# Mutating a minibinder against a Lachnospiraceae DUF3887 protein

The surface this minibinder covers is mostly a β-sheet face of a DUF3887 domain-containing protein from Lachnospiraceae. Methionine, leucine and phenylalanine side chains lie among threonines and charged residues, with helices and loops alongside. The binder has 67 residues, forming three helices and a C-terminal tail.

Target sequence: MRKNSFMKKLTAFILAGMLLLLTGCQGKLSDKFDEEEVKNAAKDIVTQVNEGNVESVYNDIFSPVMKNAIALETLQENLSYTLDKVGAFDSFEKIEVAGTKDKDTGTEYATVMVLAKYEEGKAMFTVSFDEDMKCAGFFIK

Starting binder: EELSAPERIERFVREFLEDQGDEEALAEFQRLLSKKGNPSMSALFRLIAEAFKESKSDDSDFVFFFP

In silico complex, binder last:
Amino acid sequence: MRKNSFMKKLTAFILAGMLLLLTGCQGKLSDKFDEEEVKNAAKDIVTQVNEGNVESVYNDIFSPVMKNAIALETLQENLSYTLDKVGAFDSFEKIEVAGTKDKDTGTEYATVMVLAKYEEGKAMFTVSFDEDMKCAGFFIK
Amino acid sequence: EELSAPERIERFVREFLEDQGDEEALAEFQRLLSKKGNPSMSALFRLIAEAFKESKSDDSDFVFFFP
């Protein structure tokens, strides 16, 4: 007879961690991208957003797919709602890069998570770049 | 040595949600990750977005688009 639910919970947590380890080759950044360029491009987007230059990011950096997915006014409202509460930008606390792939087309993207620290809080930006270094995915929490 | 990309992203998201005190999003993230088994990297980011919607603390679900 197996032990109680504590052992089931512990086993499930270990299994989830082991599955992530077994996918260790997955998510490597494609040779199509330069890791430092991608990191710097993501930080530049965050900097421009923090400086109030959201329209420039939208017009010049967002891909056509992103412009079809979200209107500029909606992007501005969502960013203001999140960022008006946090005060002045302080620093970039953490950055992680991974390669992602469209499963249907095999198209490769560079996806960056940026943790930005502000005086009164933090925000995590997730930015994906296509091969033209246009923003093809954008999220903030 | 170093963590794999999926391990680094899992750790980043978990530590962020812990720091924010977002217990609902953290629980949902852990639930989705254990349920999905071995997600592709794109699937991992989609489940992160799904978990973040559970918090309902902000309008944080605007566009995370992976074509």
């Amino acid at each position: 007879m197996r032990k109680n639910s504590f052992m089931k919970k512990l086993t499930a947590f270990i299994l989830a961690g082991m599955l992530l380890l077994l996918t260790g080759c997955q998510g490597k950044l494609s040779d199509k991208f330069d890791e430092e360029e991608v990191k710097n491009a993501a930080k530049d987007i965050v900097t421009q957003v923090n400086e109030g230059n959201v329209e420039s990011v939208y017009n010049d950096i967002f891909s056509p797919v992103m412009k079809n997915a979200i209107a500029l006014e909606t992007l501005q409202e969502n960013l203001s709602y999140t960022l008006d509460k946090v005060g002045a930008f302080d620093s970039f606390e953490k950055i992680e890069v991974a390669g992602t792939k469209d499963k249907d087309t095999g198209t490769e993207y560079a996806t960056v998570m940026v943790l930005a620290k502000y005086e009164e809080g933090k925000a995590m930006f997730t930015v994906s770049f296509d091969e033209d270094m246009k923003c093809a995915g954008f999220f903030i929490k | 040595e170093e963590l794999s990309a999926p391990e680094r992203i899992e750790r980043f998201v978990r530590e962020f949600l812990e720091d924010q005190g977002d217990e609902e999003a953290l629980a949902e993230f852990q639930r989705l990750l254990s349920k999905k088994g071995n997600p592709s990297m794109s699937a991992l980011f989609r489940l992160i977005a799904e978990a973040f919607k559970e918090s309902k603390s902000d309008d944080s679900d605007f566009v995370f688009f992976f074509p």

All structures and changes in binding described here are computer predictions, with no laboratory measurement behind them. Each variant is built on the best design so far and compared with it.

## F12→L and S57→N

Binder F12, in helix 1, rests against target K94, E96, M113, L115 and M124, while S57 in the tail grazes target K141. The pair gives a predicted gain and is carried forward.

L12 reaches the same target residues, so this patch does not seem to need an aromatic ring. N57 only brushes target Y81 and K85. Binder I9 picks up target E96, while binder F52 and D58 lose target M124 and Y81, respectively. Leucine may let helix 1 settle better, but neither mutation is tested alone.

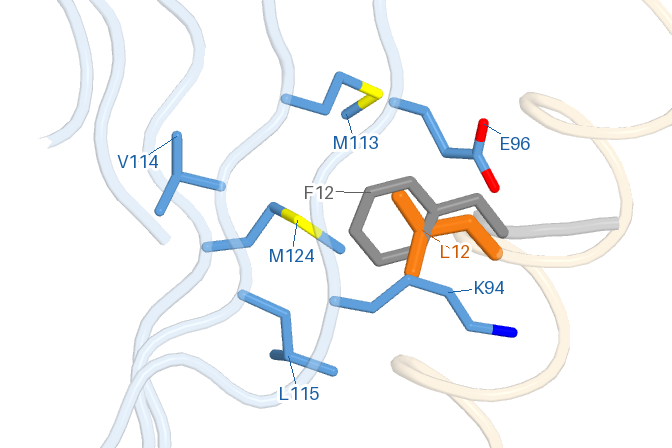
F12→L among target K94, E96, M113, L115 and M124, with the old side chain gray, the new one orange and target residues blue. The close-ups each come from a single predicted structure, whose polar contacts are dashed; the discussion ignores those that don't recur across predictions.

## A25→V

Binder A25 sits in helix 2 and has no lasting contact with the target. Valine comes out far behind in the prediction.

V25 meets target K8, T11 and A12, the binder shifts, and its L12 and V13 both lose target M113. The new contact near the target's N-terminus probably makes a poor trade for hydrophobic packing on the sheet.

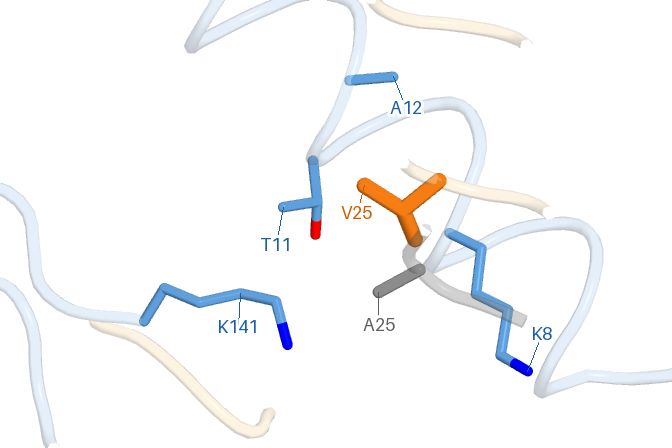
A25→V with target K8, T11, A12 and K141.

## F62→L

In the binder's tail, F62 lies against target I70, L75, N78, F138 and I140. The prediction is essentially unchanged with leucine, and F62 stays.

L62 keeps only target I70 and N78, which suggests that the ring's extra reach adds little.

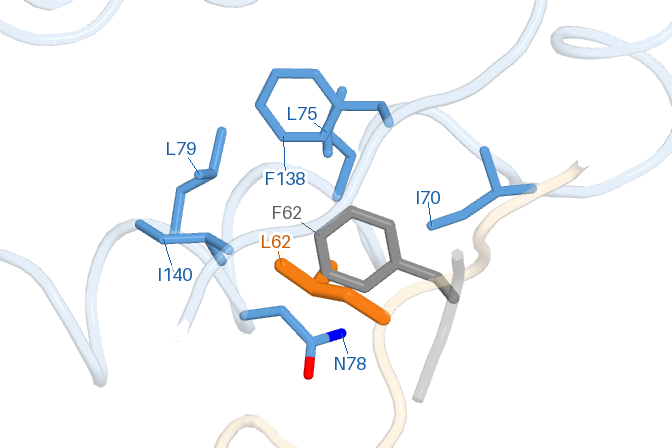
F62→L beside target I70, L75, N78, F138 and I140.

## R8→P and F62→T

Binder R8 forms a salt bridge from helix 1 to target E96, and F62 occupies the patch around target I70 and F138. The result is a large predicted loss.

The variant cannot be placed reliably, so its contacts are unknown. Proline removes the charge and tends to break helices, making it a plausible culprit, though threonine also takes hydrophobic surface from the tail.

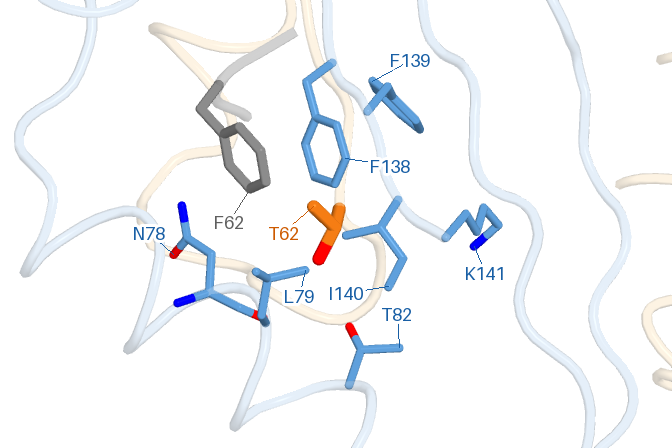
F62→T, overlaid on the earlier design's pose, near target N78, L79, F138 and I140.

## F52→G and P67→S

Binder F52, in helix 3, leans on target F139 and K141, while the terminal P67 skims target D102 and K103. This variant falls far behind in the prediction.

G52 holds no stable contact, and S67 lightly meets target V65, Y109 and A136. The binder moves, separating its L12 from target M113. Glycine probably costs both packing and helix stability, although the serine may contribute.

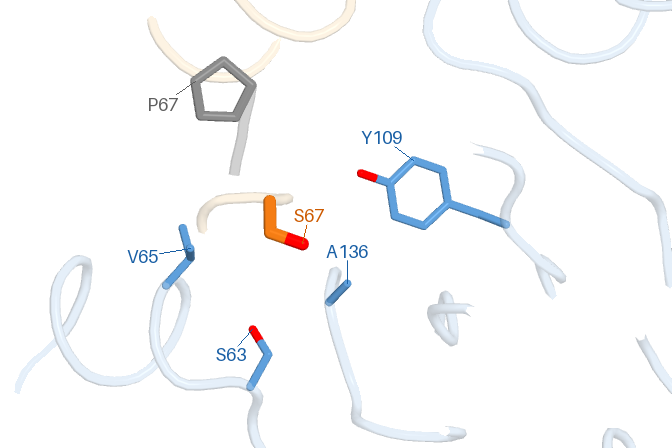
P67→S near target V65, Y109 and A136, with the old binder overlaid on the new pose.

## F16→M and D58→E

Binder F16, in helix 1, contacts target L115, K122, M124 and K141, and D58 in the tail pairs with that same K141. A large predicted loss follows.

No dependable binding arrangement emerges. Flexible methionine may replace a flat ring poorly, or the longer acid may disturb the salt bridge, but the two effects cannot be separated.

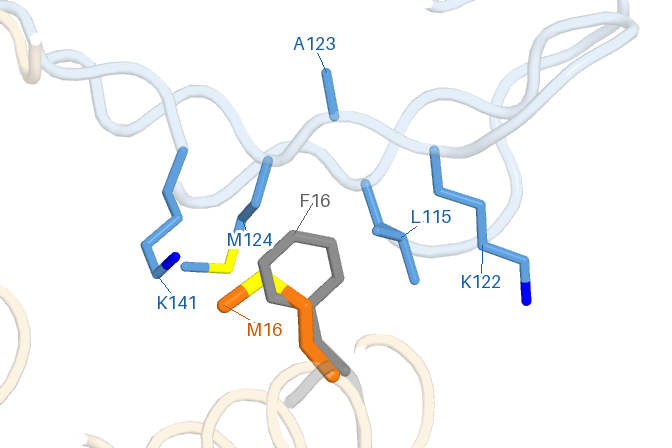
F16→M with target L115, K122, A123, M124 and K141.

## F64→P

Binder F64, in the tail, makes only glancing contact with target M66 and F138. Proline comes out ahead in the prediction and joins the best design so far.

P64 itself just grazes target F138, but binder I48 now packs against target F139. Proline restricts the backbone, so it may hold the tail in a shape that helps nearby residues fit.

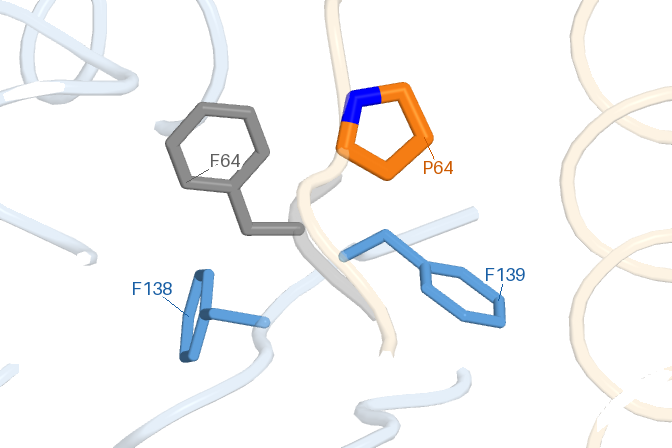
F64→P near target F138 and F139, with the old binder overlaid on the new pose.

## S4→T and S60→G

Binder S4, just before helix 1, brushes target L20, while S60 in the tail touches and hydrogen-bonds to target N78. Together the mutations bring a predicted gain, and both are kept.

T4 lightly meets target T23 and G24, and G60 has no steady partner. These contacts do not explain the gain, though glycine might allow a more comfortable turn in the tail.

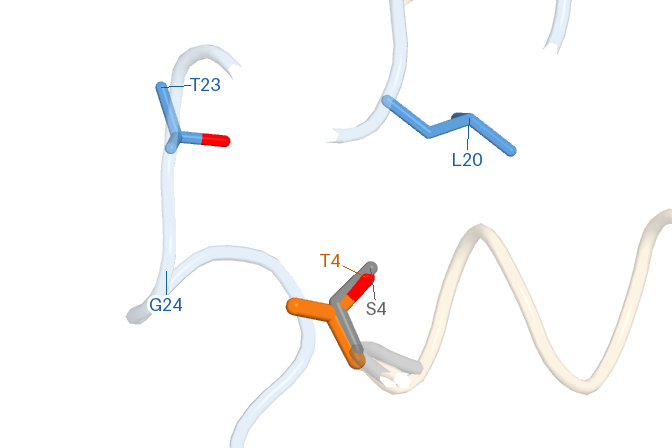
S4→T near target L20, T23 and G24, with the old binder overlaid on the new pose.

## E23→D and F62→V

Binder E23, in helix 2, is off the interface, and F62 by now only skims target N78. The variant comes out behind in the prediction.

D23 remains unengaged. V62 settles on target F138 and F139, while binder I48 loses its hold on F139. Valine may displace a more useful contact, or aspartate, a poorer helix former, may weaken helix 2.

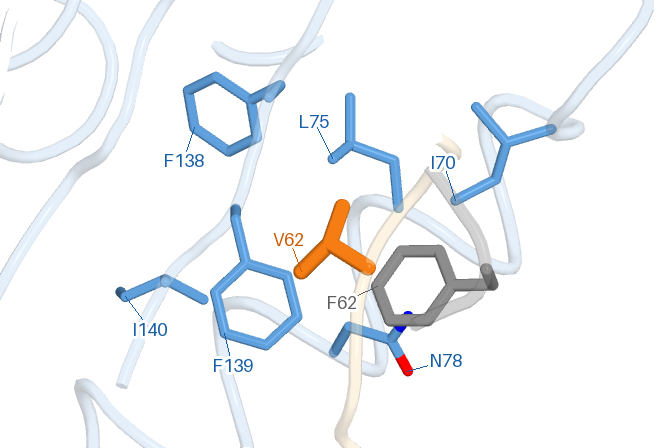
F62→V near target N78, F138 and F139, with the old binder overlaid on the new pose.

## A49→R

Binder A49, in helix 3, touches target F139. Arginine finishes about level in the prediction and is not adopted.

R49 also rests on target F139 and forms no salt bridge. Its aliphatic stem probably does the same job as alanine's methyl group.

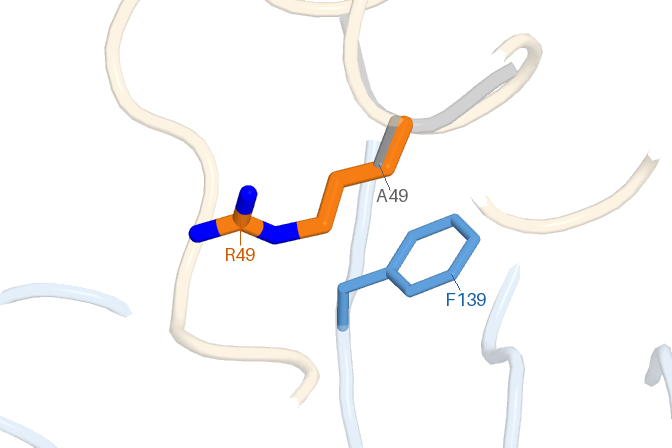
A49→R beside target F139.

## F16→Y and S42→N

Binder F16 nestles among target L115, K122, A123, M124 and K141, while S42 in helix 3 hydrogen-bonds to the backbone of target K101. The outcome is a predicted loss.

N42 preserves that bond, and Y16 adds hydrogen bonds to the backbones of target K122 and K141. However, binder L12 loses target L115, and binder M41 loses target Q26. The new bonds may not repay the cost of burying a hydroxyl and disturbing the packing, though asparagine could share the blame.

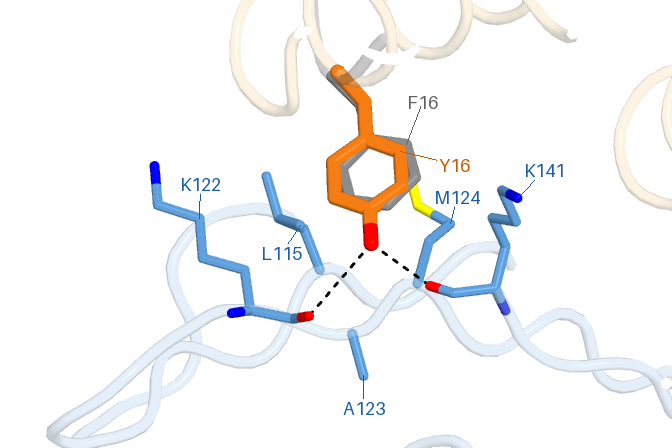
F16→Y among target L115, K122, A123, M124 and K141.

## F45→M

From helix 3, binder F45 spans target A98, T100, T111, M113 and T126. With methionine, the design comes out behind in the prediction.

M45 reaches only target T111 and M113. The binder repositions, with its M41 taking over target A98 and T100 and its L12 losing target M113. This single mutation suggests that a broad, rigid ring covers the sheet better than a slender chain.

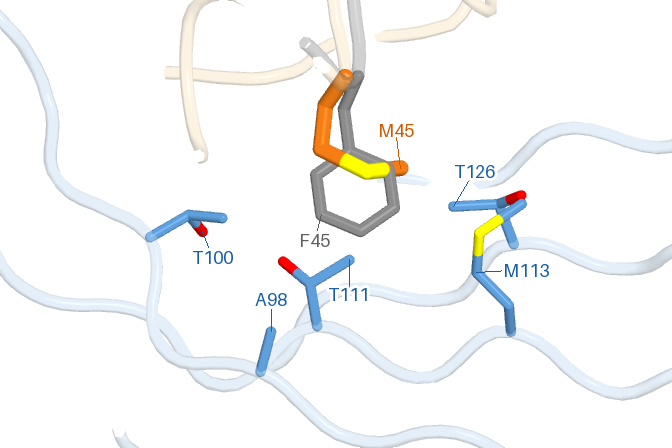
F45→M against target A98, T100, T111, M113 and T126.

## P39→K and M41→Y

Binder P39, in the loop before helix 3, hydrogen-bonds through its backbone to target Q26, and nearby M41 lies on target Q26 and G27. The predicted loss is large.

K39 finds no stable partner, and Y41 contacts target L20 instead. The binder shifts, and its S55 loses a hydrogen bond to target K141. A looser loop, a bulkier side chain or both may unseat helix 3.

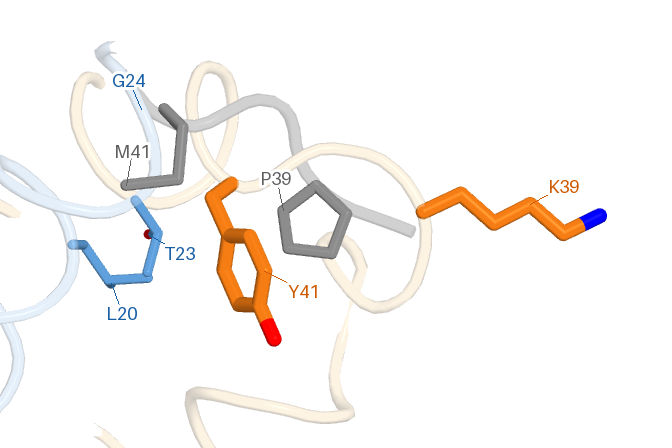
M41→Y and P39→K near target L20, T23 and G24, with the old binder overlaid on the new pose.

## R8→K and F66→N

Binder R8 both pairs with target E96 and hydrogen-bonds to the backbone of target V97. In the tail, F66 covers target V65 and Y109. The prediction puts this variant far behind.

K8 still touches target E96 but makes neither polar interaction, and N66 disengages. Lysine seems unable to reproduce arginine's geometry despite sharing its charge, although losing the tail's hydrophobic contact could matter as much.

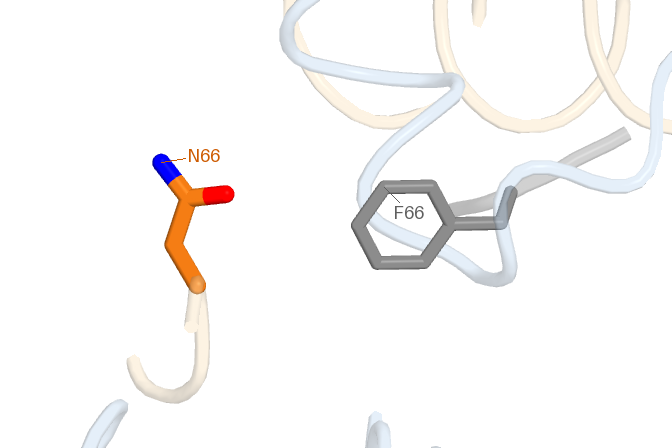
F66→N, with the old binder overlaid on the new pose and no target residue close enough to draw.

## E7→N and F16→L

In binder helix 1, E7 has no persistent target contact, while F16 fills the site around target L115 and M124. These mutations produce a large predicted loss.

N7 stays free and L16 keeps the ring's neighbors, yet the binder moves. Its V13 leaves target M113, and its D19 loses the salt bridge to target K122. Leucine may fill the site less well even while touching the same residues, but the effect of N7 is not isolated.

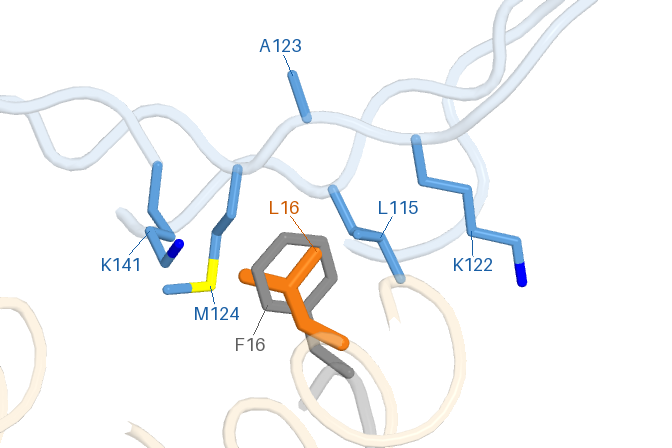
F16→L among target L115, K122, A123, M124 and K141.

## D61→S

Binder D61 is a tail residue without a regular partner on the target. Serine makes no appreciable difference to the prediction, so D61 remains.

S61 merely grazes target I140, consistent with a position that contributes little to the interface.

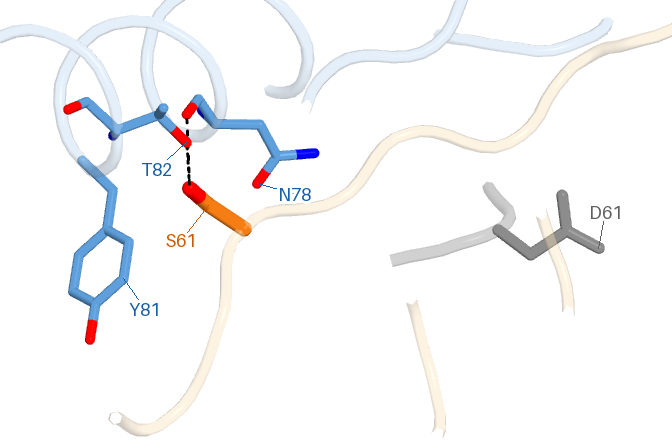
D61→S near target N78, Y81 and T82, with the old binder overlaid on the new pose.

## Q20→D and P67→E

Binder Q20, at the end of helix 1, brushes target K122, and P67 shares a backbone-to-backbone hydrogen bond with target D102. The pair lands far behind in the prediction.

D20 loses contact, and E67 only skims target V65. As the binder shifts, its I48 and A49 both leave target F139. The tail's end may have come loose, or aspartate may disturb the helix.

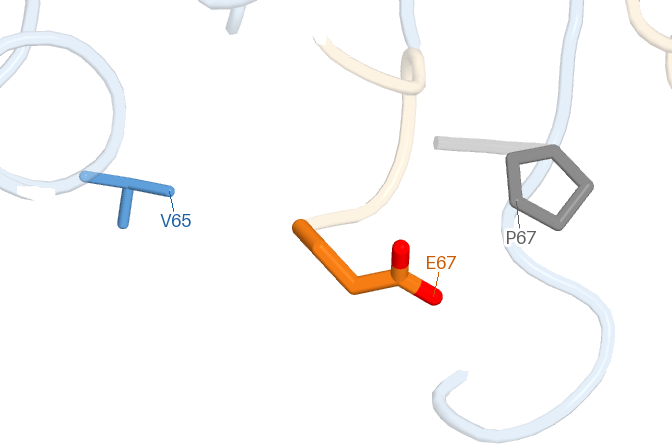
P67→E near target V65, with the old binder overlaid on the new pose.

## R14→E and E28→I

Neither binder R14 in helix 1 nor E28 in helix 2 steadily touches the target. Changing them gives a large predicted loss.

The new residues also stay off the interface, so direct contacts offer no explanation. Binder I48 moves from target F139 to M113, and binder F45 loses target A98. Altered charge interactions within the binder may be rearranging its helices.

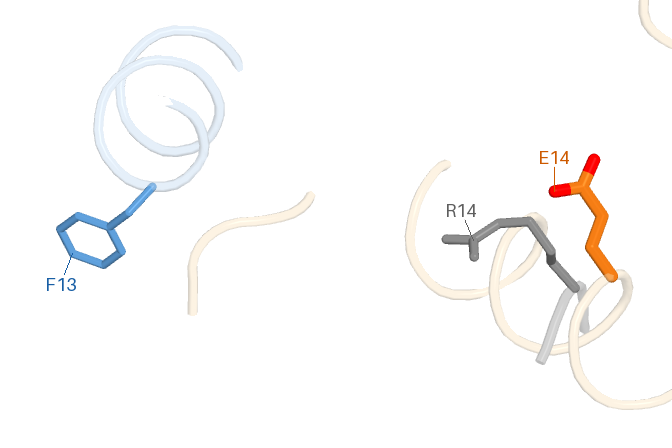
R14→E with target F13.

## What the predictions favor

The best design overall carries S4→T, F12→L, S57→N, S60→G and F64→P. It comes out far ahead of the start in the prediction, with a confidently modelled interface.

Final binder: EELTAPERIERLVREFLEDQGDEEALAEFQRLLSKKGNPSMSALFRLIAEAFKESKNDDGDFVPFFP

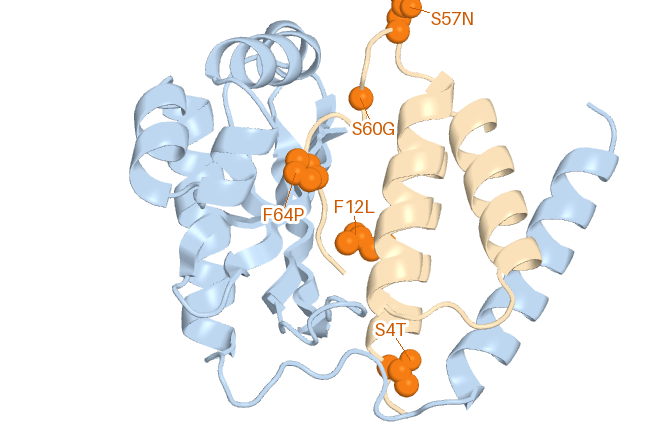
The final complex, with the target pale blue, the binder pale orange and side chains that differ from the start as orange spheres.

The predictions favor hydrophobic coverage of the sheet by helices 1 and 3. Binder I9, L12 and V13 gather around target M113, and several losing variants give up part of that contact. Leucine suffices at binder position 12, while phenylalanine beats methionine at 45. Phenylalanine also looks preferable at 16 and 52, though that evidence comes from paired mutations. Binder I48, A49, F52 and F65 surround target F139.

Around this center, the favored design pairs binder R8, D19 and D22 with target E96, K122 and K141, respectively, and keeps binder P39 and M41 against target Q26. Its tail benefits from proline at 64, tolerates leucine at 62 or serine at 61, and retains the contacts of F66 and P67.

The predictions argue against replacing the rings at binder positions 16, 45 and 52, putting proline or glycine in place of helical contact residues, and gaining peripheral contacts at the sheet's expense. They also call for care away from the interface, where mutations at positions with no steady target contact can still bring a large predicted loss.